# Mutations in an antibody Fv against an alphaproteobacterial metal-binding protein

The binder covers a mostly helical face of the target, a metal-binding protein from Alphaproteobacteria. This face is rich in arginine, with acidic residues set among the basic ones and a small hydrophobic patch beside a proline-containing loop. The binder is an antibody Fv, a heavy and a light variable domain. All structures and outcomes here are computed predictions; none is a laboratory measurement.

Target sequence: MQNDPQSSAESELLVCVKCRRGPEAPADDRRPGRRLYDRLCALGPPAGVRLRAVECLQNCEAGCTVALRGAGRWTYVYGQLDDEAHAETLLDGAGRYHATADGLIPWRERPEHFKRNCVARVPPATFPDPLQETDQ

Starting design, heavy and light chains: VH: QVQLQESGPGLVKPSETLSLTCTVSGFSISKQLWSWIRQPPGKGLEWIGYIFSDGLTKFHSPLKSRVTISVDTSKNQFSLKLSSVTAADTAVYYCAKGPGGYDPYSTSNTYKGYWGQGTLVTVSS VL: DIQMTQSPSSLSASVGDRVTITCRASENIINWLAWYQQKQGKAPKLLLYAGSNLEDGVPSRFSGSGSGTDYTLTISSLQPEDFATYFCQHFFKSPYTFGQGTKLEIK

Predicted structure:
């Protein structure tokens, strides 16, 4: 029996399926973002990572864009992805991301693309206010 | 029942092109990765390359200049061409789907791999 | 390219023995590894995927373990039908190379 429902501890890899690599807007199934998504599905994500399509991450002109998120983890947005070159690198990075409790892959373990092409990172909702005093 | 079947000539002359077709039944070729693998007699397995059903290919570097892999989704088939063959290209050739793949509309993952029975191709004058 | 090194290259064992075959990758493959059994004259048969997941119909005497660069296939009590050649293959990044194989023979 291989049918395990995904748990609340799972990580998600969100893939913008509308991303293009230039001013042209080809048909949806030929867009680089959709091709990246389909190839990621064919390769298969690592255990604990779910692939999800989204229609826009507002970074279309900076190459293919994805986001990694999970409960209690920092959310990372990566751009400049190429649908022909980066699918395997992305799944490697997603697996490493999921292996952390907080989404913070140690620097030496990050795929090179993740070191140079992070668009943004967002703390989890439970992140403490850094300006609020804690117990002494 | 999922079946993969290799077909094509079993004898190819040196310097000519080896051409094989894999017919997939019981499973849609679309949105999957499909591989060619070979095994010289008495030796180990050598990965040749794969094709994704939209036409994207990856090849083992030493073979790259001689290899073409193509897909015909309407016939549920994918094919291998290896040009300029020599005796070193004599092998059993397999088509395969590796384990893995992800259906985003299912609550399950499958790790099933499928291999054809293999076909011996001999390169000889 | 990631190279896969199996050991031993051949092994003699008796029915009922516990057998261990190892596969070492030249870099971390993050459990993206499969094990195959190949009987003479036949296509390889998938035994395990993702390091430890048994394919449907594979007996529970087969198990996989390991992480990072080092992976192990174990047969807990060898049966007559288990005499074959065993291969590992990684699926981390292309080319998806195989180990050179381990021939398991009856003693």
């Amino acid at each position: 029996m291989q049918n395990d429902p995904q748990s609340s501890a799972e990580s998600e890899l969100l893939v913008c399926v509308k991303c293009r690599r230039g001013p042209e807007a080809p048909a949806d199934d030929r867009r680089p973002g959709r091709r990246l998504y389909d190839r990621l599905c064919a390769l298969g994500p690592p255990a604990g990572v779910r692939l999800r399509a989204v229609e826009c991450l507002q970074n279309c002109e900076a190459g293919c864009t994805v986001a990694l998120r999970g409960a209690g983890r920092w959310t990372y947005v990566y751009g400049q992805l190429d649908d022909e070159a980066h699918a395997e690198t992305l799944l490697d990075g997603a697996g490493r991301y999921h292996a952390t409790a907080d989404g913070l892959i140690p620097w030496r373990e990050r795929p090179e693309h993740f070191k140079r092409n992070c668009v943004a990172r967002v703390p989890p909702a439970t992140f403490p206010d850094p300006l609020q005093e804690t117990d002494q | 029942q999922v079946q993969l079947q290799e077909s094509g000539p079993g004898l190819v002359k040196p310097s000519e092109t080896l051409s094989l077709t894999c017919t997939v039944s019981g499973f849609s070729i679309s949105k999957q990765l499909w591989s060619w693998i070979r095994q010289p007699p008495g030796k180990g397995l050598e990965w040749i390359g794969y094709i994704f059903s939209d036409g994207l290919t990856k090849f083992h570097s030493p073979l790259k200049s001689r290899v073409t892999i193509s897909v015909d989704t309407s016939k549920n088939q994918f094919s291998l061409k290896l040009s300029s063959v020599t005796a070193a290209d004599t092998a059993v050739y397999y088509c395969a789907k590796g384990p893995g793949g992800y259906d985003p509309y299912s609550t399950s993952n499958t790790y099933k791999g499928y291999w054809g029975q293999g076909t011996l191709v001999t390169v000889s004058s | 390219d990631i190279q896969m090194t199996q050991s031993p290259s051949s092994l003699s064992a008796s029915v009922g023995d516990r057998v261990t075959i190892t596969c070492r990758a030249s870099e971390n493959i993050i459990n993206w590894l499969a094990w195959y059994q190949q009987k003479q004259g036949k296509a390889p048969k998938l035994l395990l995927y993702a390091g430890s997941n048994l394919e449907d119909g594979v007996p529970s005497r087969f198990s996989g373990s390991g992480s990072g660069t080092d992976y192990t296939l174990t047969i807990s009590s060898l049966q007559p039908e288990d005499f074959a050649t065993y291969f590992c293959q990684h699926f981390f990044k292309s080319p998806y190379t195989f180990g050179q194989g381990t021939k398991l023979e009856i003693k």

Residues are numbered sequentially along each chain, not by an antibody scheme. In the starting model, the heavy chain lies over target residues R34 to P45. Heavy K31 and D54 form salt bridges with target D38 and with R35 and R39, while heavy L33, F52 and Y102 supply nonpolar and aromatic contact. The light chain lies over target E88, L91 and D92, using I30, W32, F92, S94 and Y96. The starting design is the first reference, and each mutant is compared with the reference current at that point.

1. The mutation S to G at heavy position 108, in CDR-H3, leaves predicted binding about unchanged. S108 sits at the edge of the interface, only brushing target N3, and G108 has no lasting contact. Little is there to lose, which fits the flat result. The reference stays as it is.

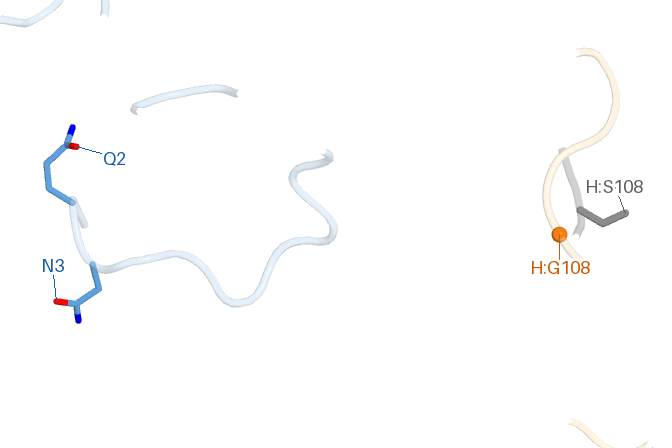
Close-up of heavy S108G near target Q2 and N3, with the old side chain in gray, the new one in orange and target residues in blue. In every panel, a dashed line is a polar contact in that particular model; the discussion ignores those that don't recur across predictions.

2. With F to D at heavy position 52, in CDR-H2, predicted binding is far weaker. F52 rests against target D38, R39 and A42. The mutant has no dependable modelled pose, so its new contacts cannot be read. A likely reason is that aspartate, small and charged, cannot replace the broad nonpolar surface of phenylalanine. The reference is kept.

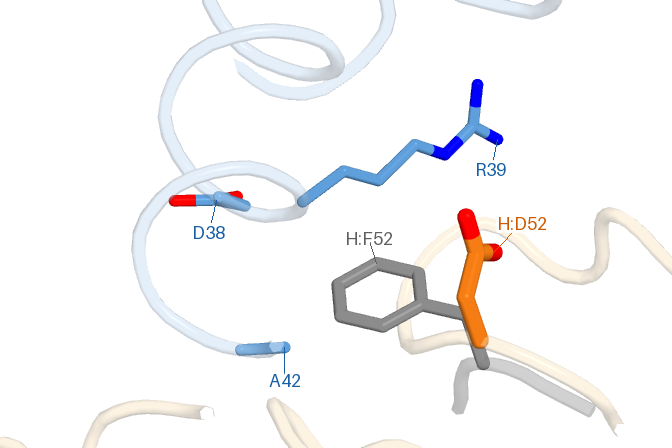
Close-up of heavy F52D laid onto the earlier design's pose, with target D38, R39 and A42.

3. Y to W at heavy position 102, in CDR-H3, produces a mutant whose predicted binding is essentially the same. Y102 pairs backbone to backbone with target C41 and lies against C41, P45, R50 and L51. W102 keeps every one of these contacts, plausibly because both side chains are large and aromatic. The reference does not change.

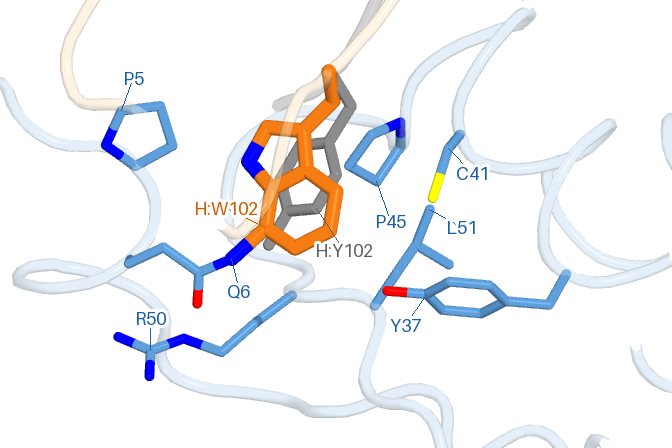
Close-up of heavy Y102W, with target P5, Q6, Y37, C41, P45, R50 and L51.

4. Predicted binding is weaker when G becomes R at heavy position 101, in CDR-H3. G101 passes lightly over target C41, A42, L43 and G44. The mutant's modelled pose is too uncertain to show where R101 goes. Adding positive charge near an arginine-rich surface may contribute, but the contacts cannot confirm it. The reference remains in place.

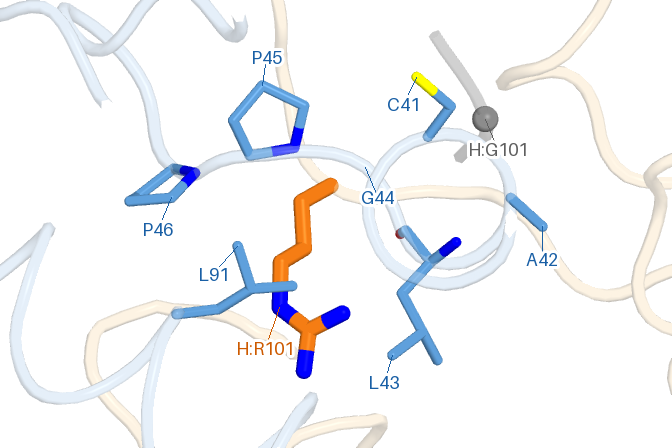
Close-up of heavy G101R laid onto the earlier design's pose, with target C41, A42, L43, G44, P45, P46 and L91.

5. S to H at light position 94, in CDR-L3, makes predicted binding far stronger, and this mutant becomes the new reference. S94 already makes a hydrogen bond from its backbone to target E88. H94 keeps that bond, adds a second hydrogen bond to E88 and rests against it. The larger polar ring probably makes fuller use of this acidic residue. On the heavy chain, L33 loses contact with A42, and F52 exchanges D38 for L43.

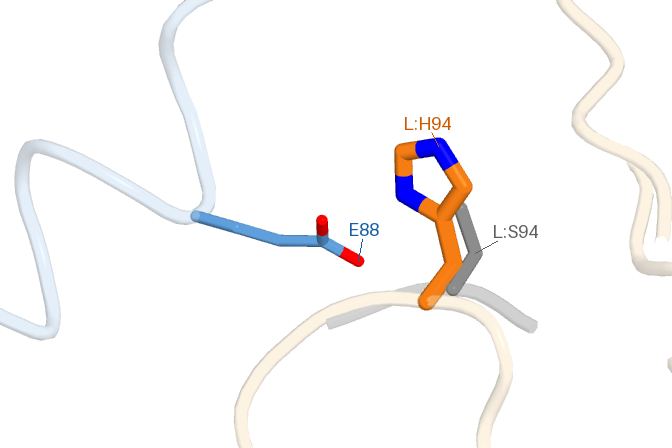
Close-up of light S94H beside target E88.

6. The next mutant carries two mutations in CDR-L1, I to N at light position 30 and W to R at light position 32, and its predicted binding is stronger. It becomes the reference. I30 lies against target R96, whereas N30 hydrogen-bonds to D92. W32 covers P45, P46 and L91, whereas the side chain of R32 hydrogen-bonds to the backbone of L43 and G44. Heavy L33 loses its contact with L43. New polar contacts may account for the gain, but the two mutations are not separated here.

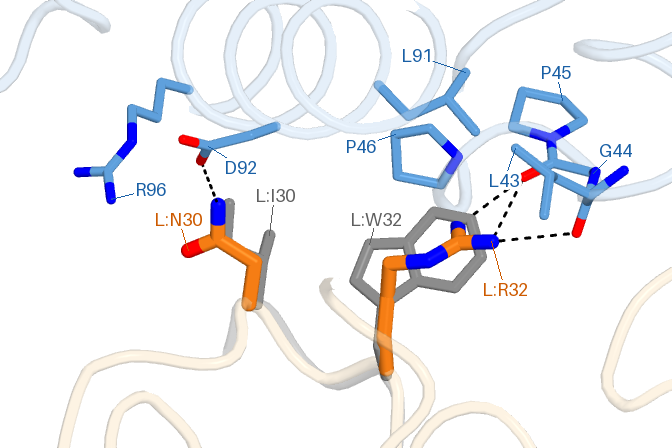
Close-up of light W32R and I30N, with target L43, G44, P45, P46, L91, D92 and R96.

7. R to Y at light position 32, in CDR-L1, leaves predicted binding far weaker. The reference R32 reaches the backbone of target L43 and G44 with its side chain. For Y32 no trustworthy pose emerges, so the contacts do not explain the size of the loss. The reference is unchanged.

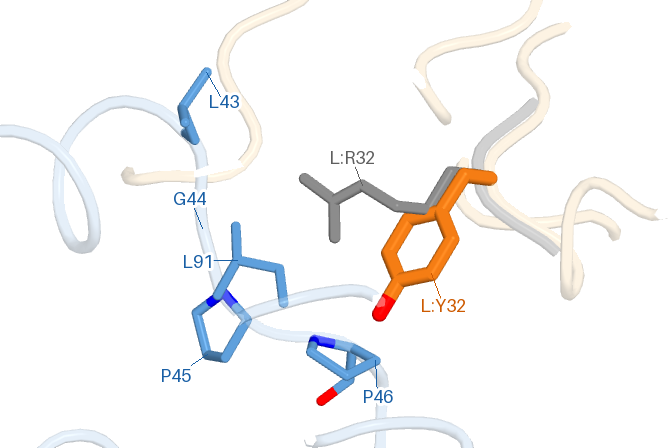
Close-up of light R32Y laid onto the earlier design's pose, with target L43, G44, P45, P46 and L91.

8. F to L at light position 92, in CDR-L3, gives stronger predicted binding, and the mutant is carried forward as the reference. Both F92 and L92 lie against target D92. Nearby, light N30 gives up its hydrogen bond to D92 and settles against G95 instead. These contacts offer no clear reason for the improvement; they show only that an aromatic ring is not needed at this position.

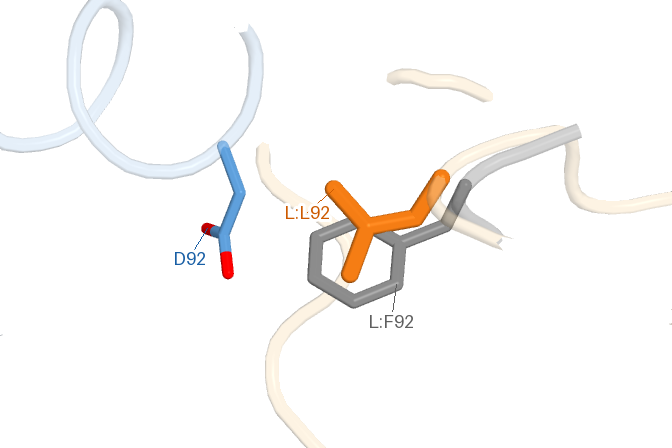
Close-up of light F92L beside target D92.

9. Replacing Y with G at heavy position 102, in CDR-H3, weakens predicted binding. In the reference, Y102 pairs with the backbone of target C41, lies against C41, P45 and L51, and hydrogen-bonds through its side chain to the backbone of L51. G102 holds none of these contacts, and the whole pose shifts. Heavy L33 gains L43 and heavy Y105 gains P46, while light N30 loses G95. Glycine has no side chain to fill the space, which plausibly explains the loss. The reference stands.

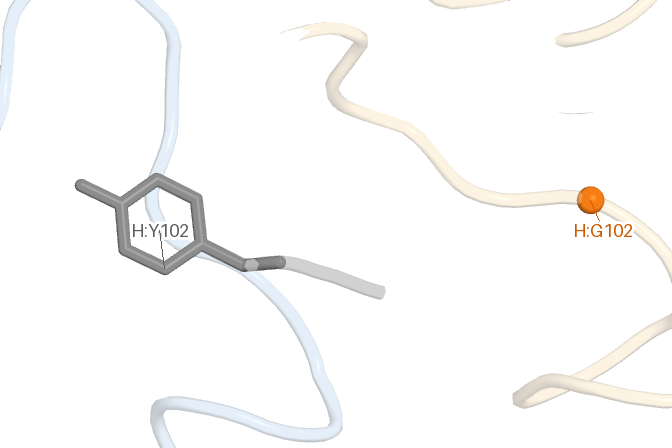
Close-up of heavy Y102G, with the old binder laid onto the new pose and no target residue close enough to be drawn.

10. A double mutant, D to E at heavy position 54 in CDR-H2 and Y to S at heavy position 102 in CDR-H3, has far weaker predicted binding. D54 forms a salt bridge with target R39, but E54 only grazes R35. S102 loses all the contacts of Y102, and the pose shifts. Heavy Y50 trades a hydrogen bond with E88 for one with R39, F52 trades L43 for D38, and L33 gains L43. Losing both anchors may explain the drop, though their shares are unknown. The reference is retained.

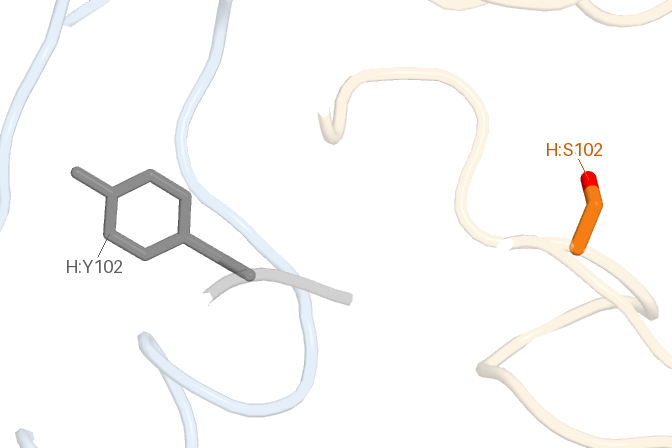
Close-up of heavy Y102S, with the old binder laid onto the new pose and no target residue close enough to be drawn.

11. Together, K to R at heavy position 31 in CDR-H1 and G to E at heavy position 101 in CDR-H3 leave predicted binding roughly level. K31 bridges to target D38 but also sits near the like-charged R34; R31 merely grazes A42. E101 touches C41, A42, L43 and G44 as lightly as G101 does. Losing an attraction and a repulsion at once may balance out, although the pairing hides each mutation's own effect. The reference stays put.

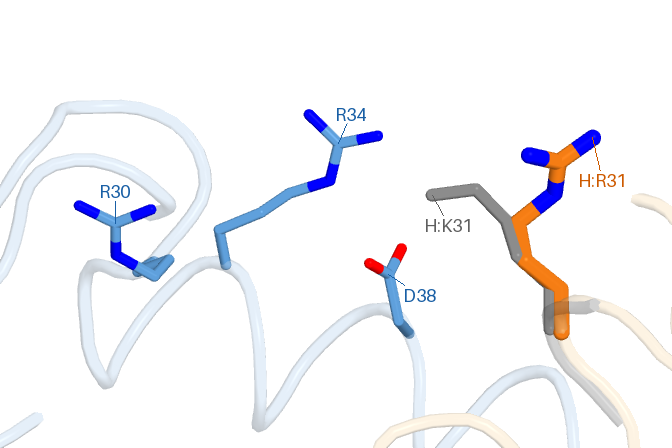
Close-up of heavy K31R, with target R30, R34 and D38.

12. Y to H at light position 96, in CDR-L3, makes little difference to predicted binding. Y96 hydrogen-bonds to target E88 and lies against it; H96 keeps the hydrogen bond but not the packing. Heavy Y50 now packs against E88, while light H94 no longer does. Both side chains can hydrogen-bond, which suits an acidic partner. The reference is not replaced.

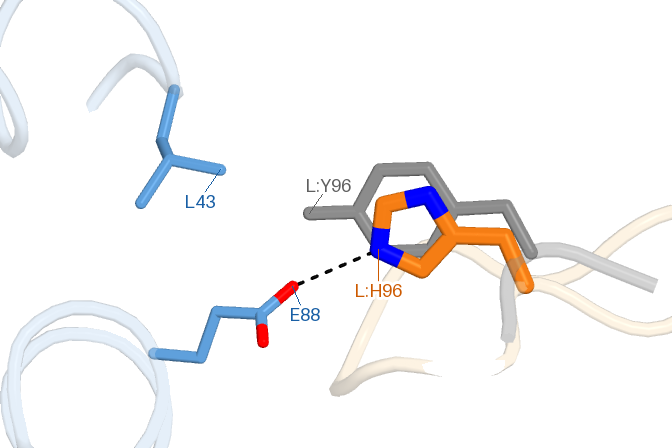
Close-up of light Y96H, with target L43 and E88.

13. For T to S at heavy position 107, in CDR-H3, predicted binding is again nearly the same. T107 has no lasting target contact, while S107 hydrogen-bonds to target R50. The contacts do not show why this extra bond brings no visible gain. The reference holds.

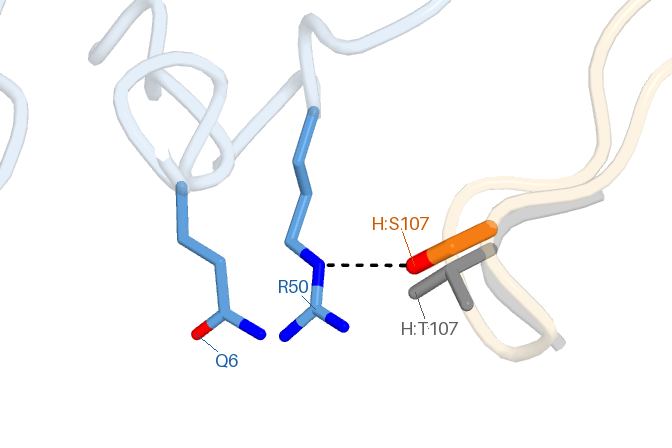
Close-up of heavy T107S, with target Q6 and R50.

14. G to L at heavy position 98, in CDR-H3, combined with R to Y at light position 32, in CDR-L1, yields predicted binding close to that of the reference, which stays. Neither G98 nor L98 holds a target contact. Y32 hydrogen-bonds through its side chain to the backbone of target G44 and rests on P46, whereas R32 reaches the backbone of both L43 and G44. Heavy Y102 loses its pairing with C41 and its packing on C41 and P45, but heavy D103 gains P45 and Y105 gains E10. These exchanges may offset one another. Y32 alone fared far worse in an earlier reference that still had F92, so its cost appears to depend on context.

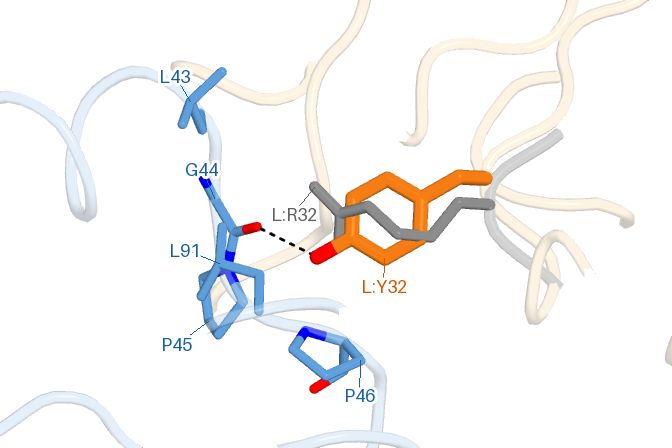
Close-up of light R32Y, with target L43, G44, P45, P46 and L91.

15. L to H at heavy position 33, in CDR-H1, does not noticeably alter predicted binding. L33 lightly touches target A42 and L43, and H33 packs against L43. Contact with this small patch survives the change in polarity, which may be why little is lost. The reference remains.

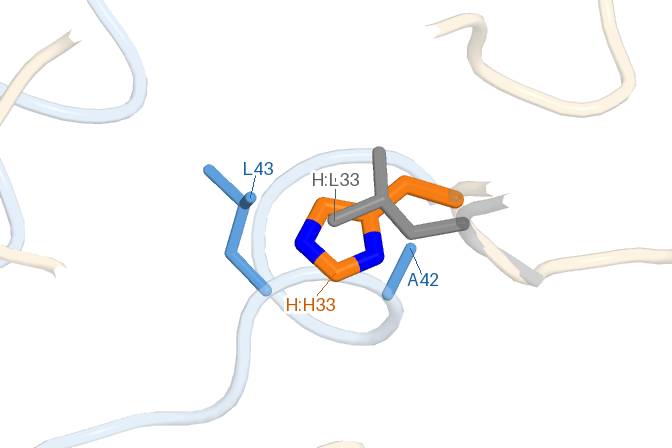
Close-up of heavy L33H, with target A42 and L43.

16. The last mutant pairs Y to P at heavy position 50, in CDR-H2, with G to N at heavy position 100, in CDR-H3, and its predicted binding is far weaker. Y50 hydrogen-bonds to target E88; P50 has no lasting contact. N100 gains packing on L43 and a side-chain hydrogen bond to its backbone, where G100 only brushes A42 and L43. Elsewhere, F52 loses L43, K58 loses the backbone of E84, and light N30 loses G95. Proline cannot replace tyrosine's hydrogen bond, a plausible part of the loss, but the mutations are not tested apart. The reference is kept.

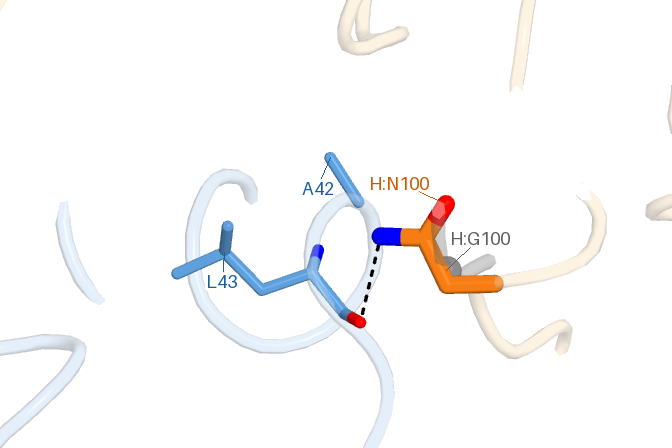
Close-up of heavy G100N, with target A42 and L43.

The overall best is therefore the mutant from trial 8, which carries I30N, W32R, F92L and S94H, all in the light chain. Its predicted binding is far stronger than that of the starting design.

Final design, heavy and light chains: VH: QVQLQESGPGLVKPSETLSLTCTVSGFSISKQLWSWIRQPPGKGLEWIGYIFSDGLTKFHSPLKSRVTISVDTSKNQFSLKLSSVTAADTAVYYCAKGPGGYDPYSTSNTYKGYWGQGTLVTVSS VL: DIQMTQSPSSLSASVGDRVTITCRASENINNRLAWYQQKQGKAPKLLLYAGSNLEDGVPSRFSGSGSGTDYTLTISSLQPEDFATYFCQHFLKHPYTFGQGTKLEIK

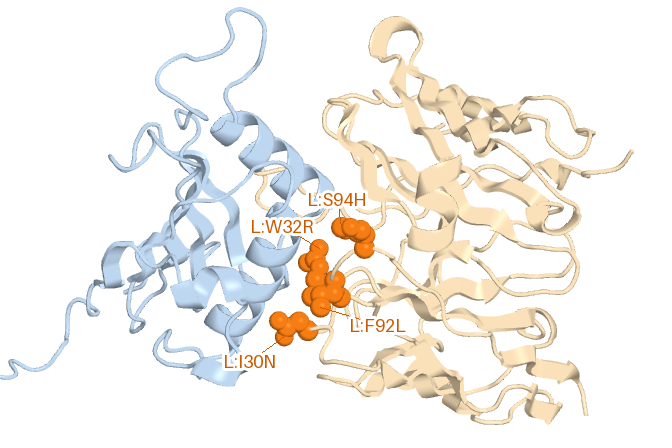
The whole final complex, with the target in pale blue, the binder in pale orange and the side chains that differ from the start as orange spheres.

The predictions favor a binder that treats target E88 as a central polar anchor. Histidine at light 94 is the clearest gain, and light 96 works with either tyrosine or histidine, both of which hydrogen-bond there. Heavy Y50 also reaches E88; proline is best avoided, though its cost was seen only alongside G100N. Around target C41, P45 and L51, heavy 102 needs a large aromatic side chain: tryptophan matches tyrosine, glycine is weaker, and serine fails in a double mutant. Heavy 52 favors phenylalanine over aspartate against R39 and A42. Heavy D54 pairs well with R39, but the case against glutamate is clouded by the accompanying Y102S.

At the L43 and G44 backbone, arginine at light 32 is favored, with tyrosine a context-dependent risk. Asparagine at light 30 arrived together with that arginine, so its own value is unknown. Leucine beats phenylalanine at light 92. Heavy 101 is better without arginine, while glutamate is tolerated there alongside K31R. Heavy 33, 107 and 108 accept the changes tried, so they offer freedom more than affinity in these models.